Side-chain changes in a nanobody designed against an anti-sigma factor antagonist

The target is an anti-sigma factor antagonist from Bacillota, possibly a single domain of it: MAELKINVPENFSVEEADAFRQEINGMFDGGEKQFLFDFSRCVFIDSTGLGVLVGIHKKCVKLGGTLKLKSISSQVMRVFELTRLDKVFDIQA

The starting nanobody, numbered sequentially rather than by an antibody scheme, is: QVQLVESGGGSVQPGESLRLSCQASGRMFGLLTMAWYRQAPGKQRELVARITSGGNAKYGDSAWGRFTISRDNTRNTVYLQMTSLNVEDTAVYYCNGKISPLVINPDKREYWGRGTQVTVSS

Co-folded model of the target and the binder:
Amino acid sequence: MAELKINVPENFSVEEADAFRQEINGMFDGGEKQFLFDFSRCVFIDSTGLGVLVGIHKKCVKLGGTLKLKSISSQVMRVFELTRLDKVFDIQA
Amino acid sequence: QVQLVESGGGSVQPGESLRLSCQASGRMFGLLTMAWYRQAPGKQRELVARITSGGNAKYGDSAWGRFTISRDNTRNTVYLQMTSLNVEDTAVYYCNGKISPLVINPDKREYWGRGTQVTVSS
């Protein structure tokens, strides 16, 4: 199956991160397991948003699917680097 | 493609309850924000309730407090539990599905069922 392309929220934190998590879980329940997350709109991420991404990554692995990330700004990438999550995720050029 | 098929409509007396179901064909149900709309004779179609794939529900003014929308993404089904029905609730109820705005460039964004009649009368 082709991967599902998803826009990540502009502010990937707190309530927006939780709403995003819930909607992706609905897609998992519906049988989706291969995702490409587009960060082109994302200007901010915090620990809540990072935790959501880690949870989604783990679920993709469990289901035999994939999670790829793309279009991450330098500002957001620095957060990934500080937490070493840049080594965990499949980040596209 | 997705087909939406409503069921559970019928005739009831004021004060009674009714549960509507909408079954979706295909694998796209988890991508859909599901909704119930209704249209009484001579009136415009109005939103009754909607629910995101993640389970966040919103209600129209006429439904708030009396109706509950829910969904089961593993069974491709959305429900509308209607309680305390009155004559003004008489309408054709339509199942609607819109692709989540999170999804980039979907082939088709919106789907409609054919509707199920709900009649409330003494």
């Amino acid at each position: 199956m082709a991967e599902l392309k998803i826009n990540v929220p502009e502010n990937f934190s707190v309530e927006e991160a939780d709403a995003f998590r819930q909607e992706i879980n609905g897609m998992f329940d519906g049988g989706e397991k291969q995702f490409l997350f587009d960060f082109s709109r994302c200007v901010f991420i915090d620990s809540t948003g990072l935790g959501v991404l880690v949870g989604i990554h783990k679920k993709c692995v469990k289901l035999g699917g994939t999670l790829k990330l793309k279009s991450i700004s330098s500002q957001v990438m620095r957060v990934f680097e500080l937490t070493r999550l840049d080594k965990v995720f499949d980040i596209q050029a | 493609q997705v087909q939406l098929v409503e069921s559970g409509g019928g005739s009831v007396q004021p004060g009674e309850s009714l549960r509507l179901s909408c079954q979706a064909s295909g694998r796209m149900f988890g991508l859909l924000t599901m909704a119930w709309y209704r249209q009484a004779p001579g009136k415009q179609r109005e939103l009754v309730a909607r629910i995101t794939s993640g389970g966040n529900a919103k209600y129209g003014d006429s439904a708030w407090g009396r109706f509950t929308i829910s969904r089961d993404n593993t069974r491709n089904t959305v429900y509308l539990q209607m309680t305390s029905l009155n004559v003004e609730d008489t309408a054709v109820y339509y199942c609607n599905g819109k692709i989540s705005p999170l999804v980039i460039n979907p082939d088709k964004r919106e789907y409609w069922g054919r509707g199920t009649q709900v009649t409330v009368s003494s």

All structures and binding changes described here are computational predictions, not measurements.

The first step makes the swap G30M in CDR1, where the binder's Gly30 only grazes Gly26, Met27 and Gly30 of a target helix. Predicted binding is much weaker, and the starting design remains the baseline. The variant has no reliable modelled pose, so its contacts are unknown, but a long methionine may not fit so close to the helix.

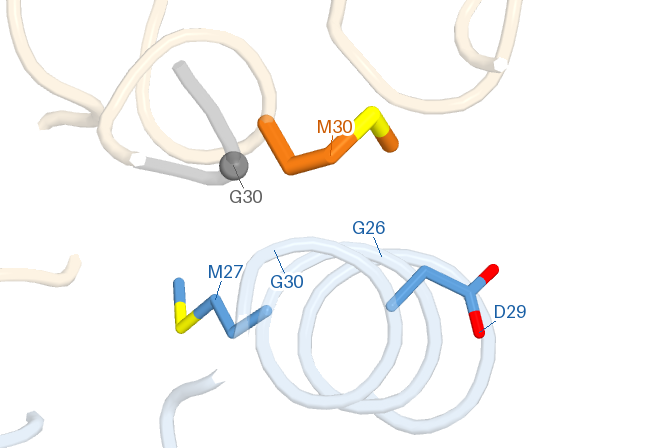
G30M near target Gly26, Met27, Asp29 and Gly30, with the old side chain in gray, the new in orange and the target's residues in blue. Throughout, dashed lines are the polar contacts of just the one model drawn; the text goes by what most predictions agree on, which may be fewer bonds.

The next step pairs G30T, at the same position, with L102V in CDR3. The binder's Leu102 shares a backbone hydrogen bond with Asn7 on a target strand and rests against Phe20 and Glu23 on the helix. The pair is expected to reduce affinity and is dropped. Thr30 meets the target's Gly30, while Val102 keeps the backbone bond but trades its helix contacts for Ile6. The binder's framework residue Asn73 also loses its hydrogen bond to the target's Gly26 backbone and its contact with Asp29. Valine may be too short, though either swap could be responsible.

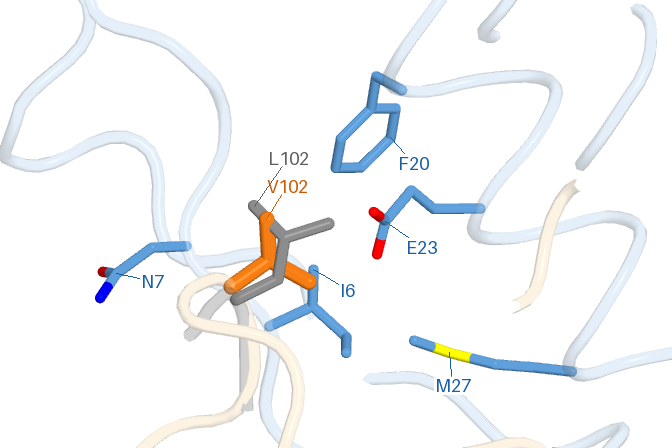
L102V with target Ile6, Asn7, Phe20, Glu23 and Met27.

G30Y is then combined with S100E, replacing the lightly touching glycine and a CDR3 serine that hydrogen-bonds to the target's Glu23. The calculation strongly disfavors the combination, which is discarded. No dependable pose emerges. Tyrosine could crowd the helix, and the new glutamate could repel Glu23, but these effects cannot be separated.

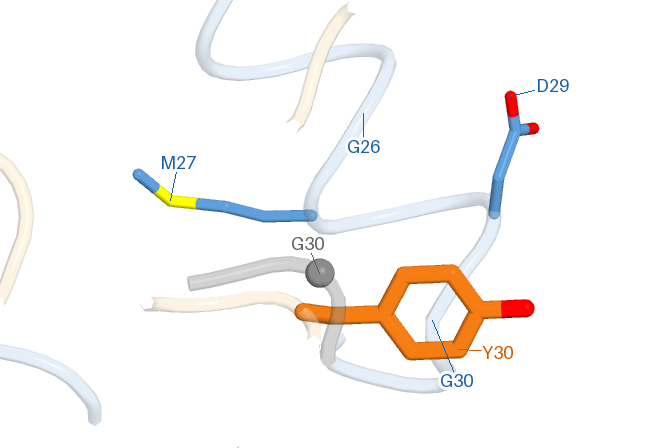
G30Y with target Gly26, Met27, Asp29 and Gly30.

L102I alters only the leucine that lies against the target's Phe20 and Glu23. Predicted binding is essentially unchanged, so leucine stays. Ile102 preserves those contacts and the backbone bond to Asn7, and also reaches the target's Ile6 and Met27. A hydrophobic side chain of the same size seems to serve equally well, and the extra contacts bring no evident gain.

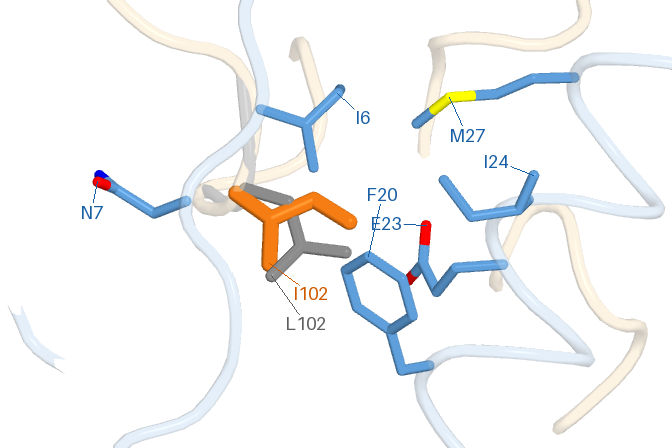
L102I with target Ile6, Asn7, Phe20, Glu23, Ile24 and Met27.

In CDR2, S53K replaces a serine that brushes the target's Gln22, Glu23, Gly26 and Met27. This swap is predicted to impair binding and is not kept. Lys53 forms a salt bridge with Glu23, but the binder's Asn73 loses its hold on Gly26 and Asp29. Accommodating the long lysine probably shifts the nanobody at a cost that the charge pair does not repay.

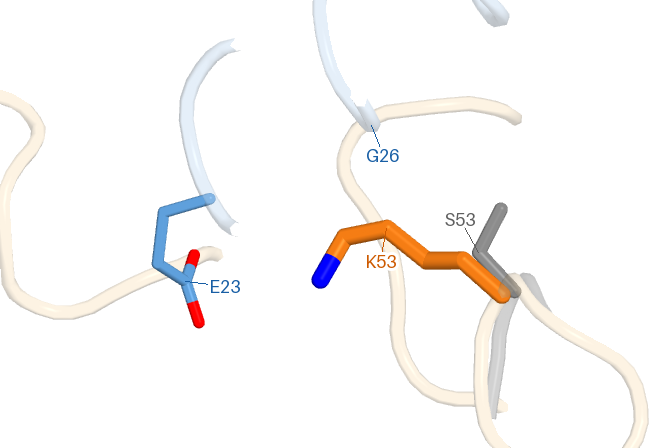
S53K with target Glu23 and Gly26, with the old binder laid onto the new pose.

L102M and V103D together change the leucine at the target's Asn7, Phe20 and Glu23 and the neighboring valine, which leans on the target's Leu4. Predicted binding is far weaker, and the baseline stands. The variant cannot be placed on the target with confidence. An aspartate beside a hydrophobic strand residue is a plausible liability, although methionine may contribute too.

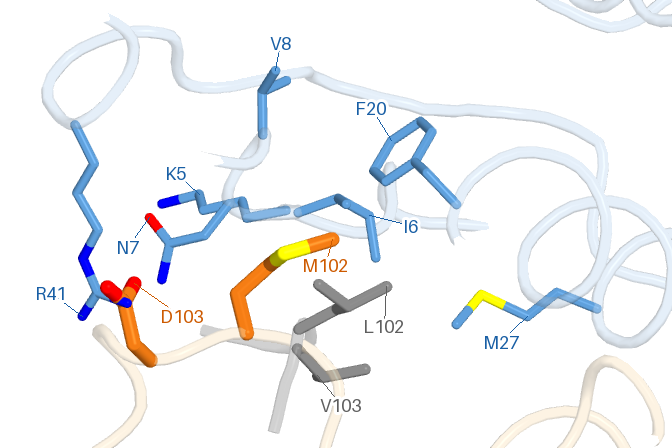
L102M and V103D, laid onto the earlier design's pose, with target Lys5, Ile6, Asn7, Phe20 and Met27.

G54Q adds a side chain in CDR2 where glycine makes only glancing contact with the target's Gln22 and Glu23. The calculation disfavors it, and glycine is retained. Gln54 hydrogen-bonds to the Gln22 backbone and lies against Gln22 and Asn25, yet the binder's Asn73 again lets go of Gly26 and Asp29. The added bulk may prevent the nanobody from seating closely on the helix.

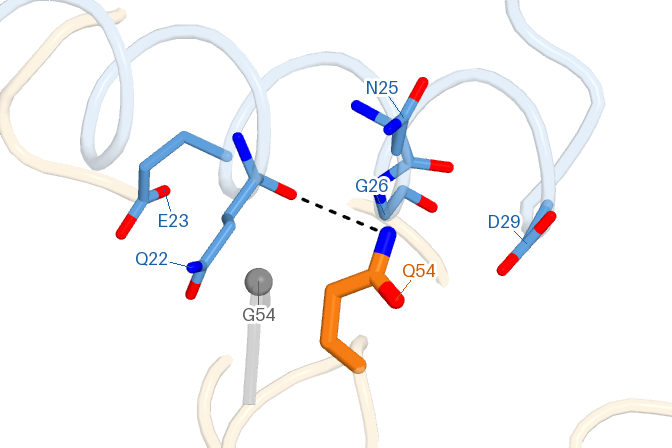
G54Q with target Gln22, Glu23, Asn25, Gly26 and Asp29.

The following step joins G54T, at that glycine, to L102S, at the leucine covering the target's Phe20 and Glu23. These swaps are expected to reduce affinity sharply, and neither is adopted. Thr54 touches Gln22, while Ser102 keeps the backbone bond to Asn7 and hydrogen-bonds to Glu23 but leaves Phe20. Elsewhere, the binder's Val103 gains contact with Ile6 and its Asn73 loses the bond to Gly26. Crowding at position 54 and lost hydrophobic packing at 102 could both matter.

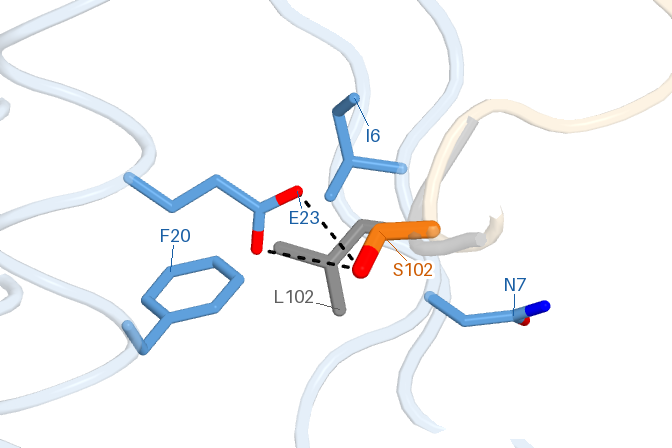
L102S with target Ile6, Asn7, Phe20 and Glu23.

L31I changes a CDR1 leucine that sits against the target's Leu4, Met27 and Glu32. Here predicted binding is stronger, and the variant becomes the baseline. Ile31 keeps Met27 and Glu32, although Leu4 drops out of contact in this model. The contacts do not explain the gain; isoleucine's branching near the backbone may fit the surface better or steady the loop.

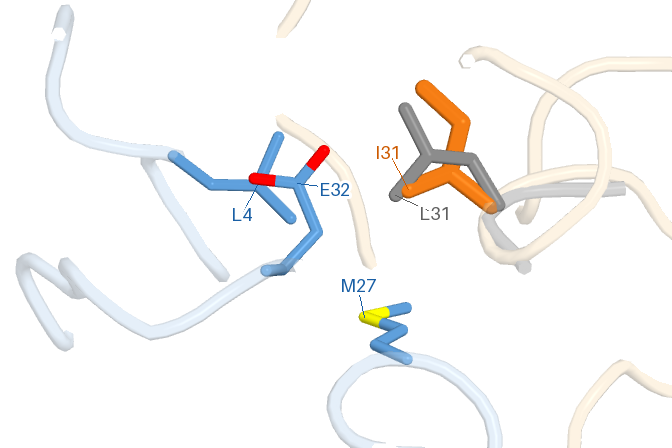
L31I with target Leu4, Met27 and Glu32.

A57T concerns a CDR2 alanine with no consistent target contact. The swap is predicted to impair binding and is set aside. Thr57 makes no lasting contact either, so the interface offers no explanation.

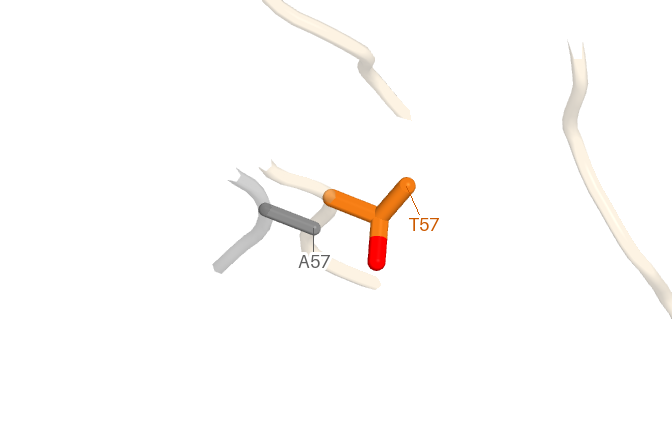
A57T, with no target residue close enough to be drawn.

G54L returns to the glycine that skims the target's Gln22 and Glu23. It is heavily disfavored by the calculation, leaving the baseline as it was. Leu54 meets Gln22, but the binder's Ile31 loses Glu32 and its Asn73 loses the bond to Gly26. Since polar and hydrophobic replacements both fare poorly, this position probably needs glycine's small size or backbone freedom.

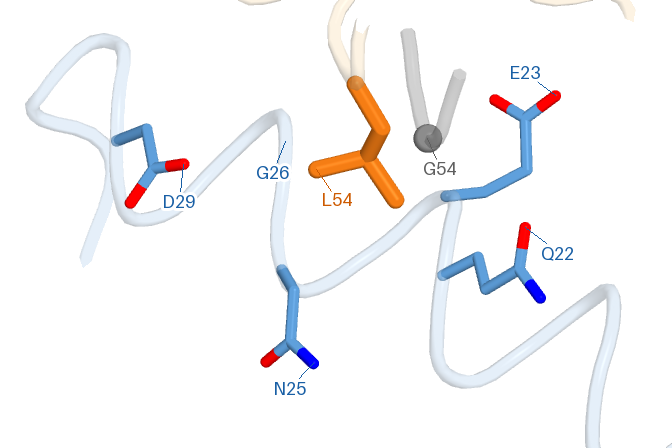
G54L with target Gln22, Glu23, Asn25, Gly26 and Asp29.

T52S removes a methyl group from a CDR2 threonine that is only just in contact with the target's Glu23. The swap is expected to enhance affinity and joins L31I in the baseline. Ser52 hydrogen-bonds to Glu23, as do the backbones of the binder's Ser53 and Gly54. The binder's Thr74 also meets Asp29, while its Ser100 gives up the bond to Glu23. Losing the methyl apparently lets the loop close around the carboxylate, which suits hydroxyl and backbone amide donors.

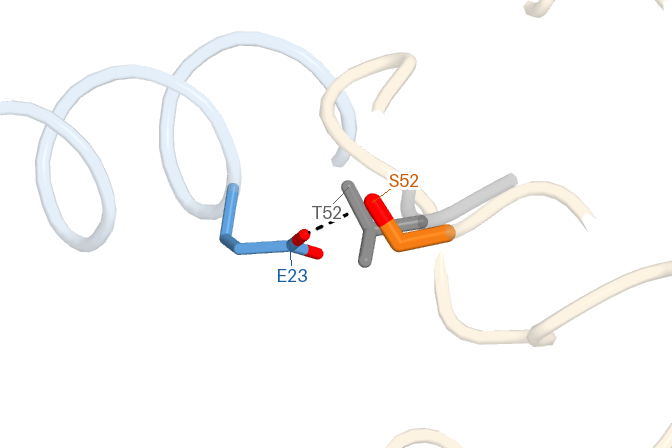
T52S with target Glu23.

G30S and S53V are made together. The binder's Gly30 has only faint contact with the helix, and its Ser53 bonds to the target's Glu23 through the backbone. The pair is predicted to improve binding, and both swaps are carried forward. Ser30 lies against the target's Gly30 and Glu32 and hydrogen-bonds to the latter. Val53 keeps the backbone bond and settles onto Glu23, Gly26 and Met27. The binder's Ser100 regains Glu23, while its Thr74 leaves Asp29. Compact side chains may fill these shallow spaces without displacing the nanobody, but neither swap can be credited alone.

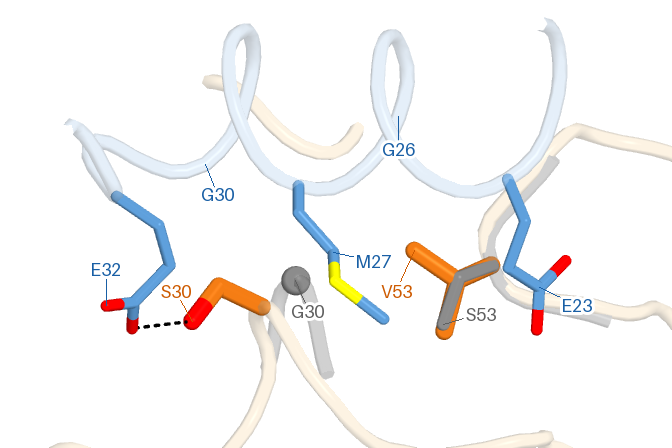
S53V and G30S with target Glu23, Gly26, Met27, Gly30 and Glu32.

S52H with L102V replaces the serine bonded to the target's Glu23 and the leucine at Asn7, Phe20 and Glu23. Predicted binding is much weaker, so both are rejected. His52 still bonds to Glu23, but the binder's Val53 loses its own bond to that residue and its contact with Met27, and Ile31 loses the target's Glu32. Val102 retains Asn7 and Glu23 and touches Ile6, again missing Phe20. The histidine ring may push CDR2 outward, with the shorter valine possibly adding to the loss.

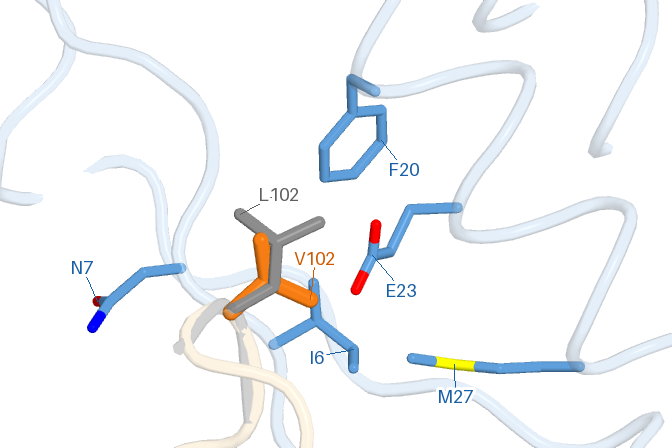
L102V with target Ile6, Asn7, Phe20, Glu23 and Met27.

I104T and P106I both fall in CDR3. Ile104 pairs its backbone with the target's Lys5 and rests on Lys5, Ile6, Asn7 and Asp38, whereas Pro106 has no persistent contact. The calculation is indifferent to the pair, which is not kept. Thr104 preserves the backbone pairing and adds a hydrogen bond to the Lys5 backbone, but packs only against Asn7; Ile106 stays clear of the target. The binder's Leu102 gains Ile6, and its Asn105 bonds to the Glu3 backbone and takes over Leu4 from Val103. These gains may offset the lost packing.

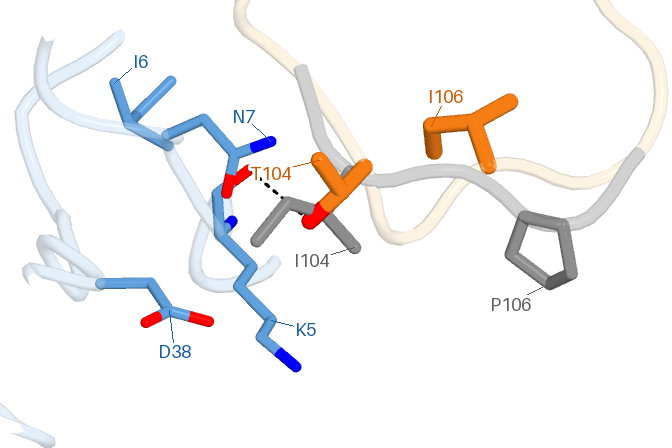
I104T and P106I with target Lys5, Ile6, Asn7 and Asp38.

S100G removes the CDR3 hydroxyl that bonds to the target's Glu23. Little change in affinity is expected, and serine remains. Gly100 has no stable target contact, and the binder's Ile31 and Val53 lose their packing on Met27 and Glu23, respectively. The serine's bond seems dispensable, perhaps because CDR2 already supplies Glu23 with partners.

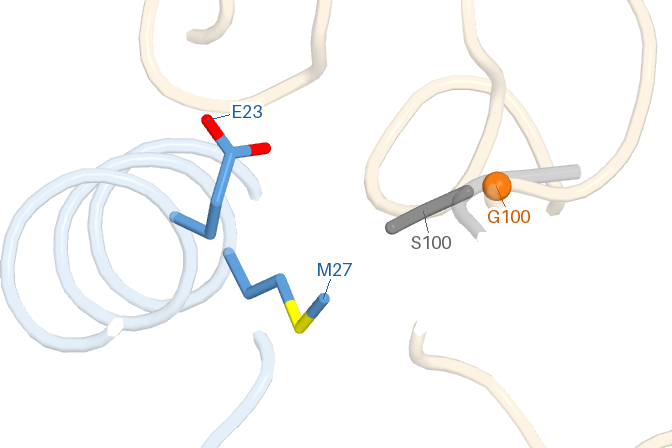
S100G with target Glu23 and Met27.

A57T is tried again with K58E, both at CDR2 positions that do not regularly touch the target. Predicted binding stays about the same, and the baseline is kept. Neither new residue engages the target. The earlier penalty for A57T is not seen, but the contacts cannot show whether Glu58 or the changed baseline accounts for this.

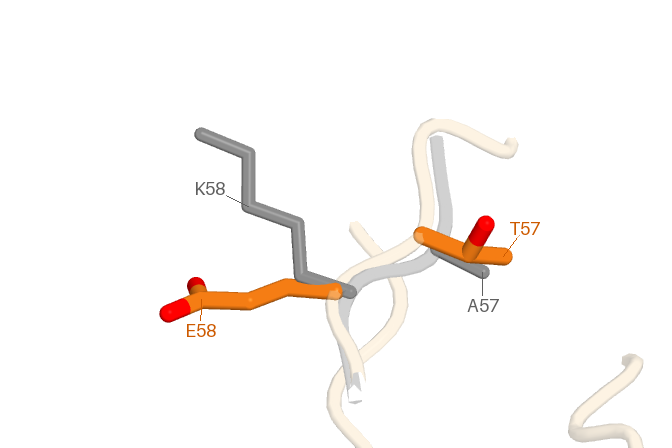
A57T and K58E, with no target residue close enough to be drawn.

The best design carries G30S, L31I, T52S and S53V. Its predicted binding is far stronger than that of the starting nanobody, and its interface is modelled with confidence. Its sequence is: QVQLVESGGGSVQPGESLRLSCQASGRMFSILTMAWYRQAPGKQRELVARISVGGNAKYGDSAWGRFTISRDNTRNTVYLQMTSLNVEDTAVYYCNGKISPLVINPDKREYWGRGTQVTVSS

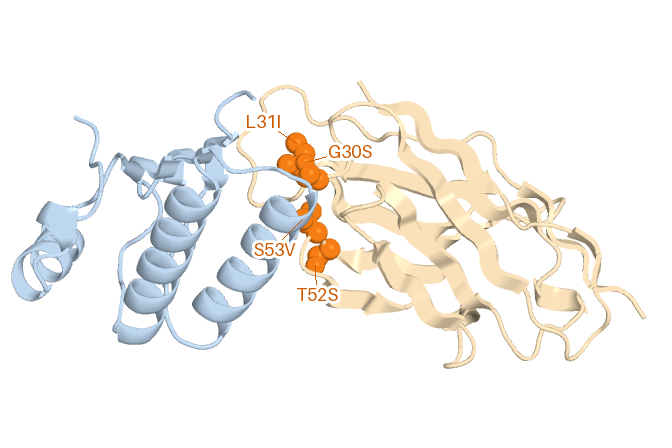
The whole final complex, with the target in pale blue, the binder in pale orange and the side chains that differ from the start as orange spheres.

The predictions favor a binder that grips the target's strand with CDR3 and fits closely against its helix with compact residues. On the strand, the binder's Leu102 and Ile104 make backbone hydrogen bonds to Asn7 and Lys5. Position 102 appears to need a hydrophobic side chain that reaches Phe20, either leucine or isoleucine. Val103 covers the target's Leu4 and is best left nonpolar, while position 104 tolerates threonine, at least alongside P106I.

On the helix, the target's Glu23 is the main polar anchor, served by the binder's Ser52 and the backbones of Val53 and Gly54, with Ser100 apparently optional. The calculation favors isoleucine at binder position 31, against Met27, Glu32 and, in the final model, Leu4. It also favors the combination of a small polar Ser30, bonded to Glu32, and a short hydrophobic Val53 over Gly26 and Met27.

The predictions argue against large side chains at binder positions 30, 52 and 53, against replacing Gly54, and, less certainly, against shortening residue 102 or placing acids at 100 or 103. Several disfavored variants gain a local contact while the binder's Asn73 loses its bond to the target's Gly26, which suggests that preserving the close fit matters more than adding a salt bridge or hydrogen bond.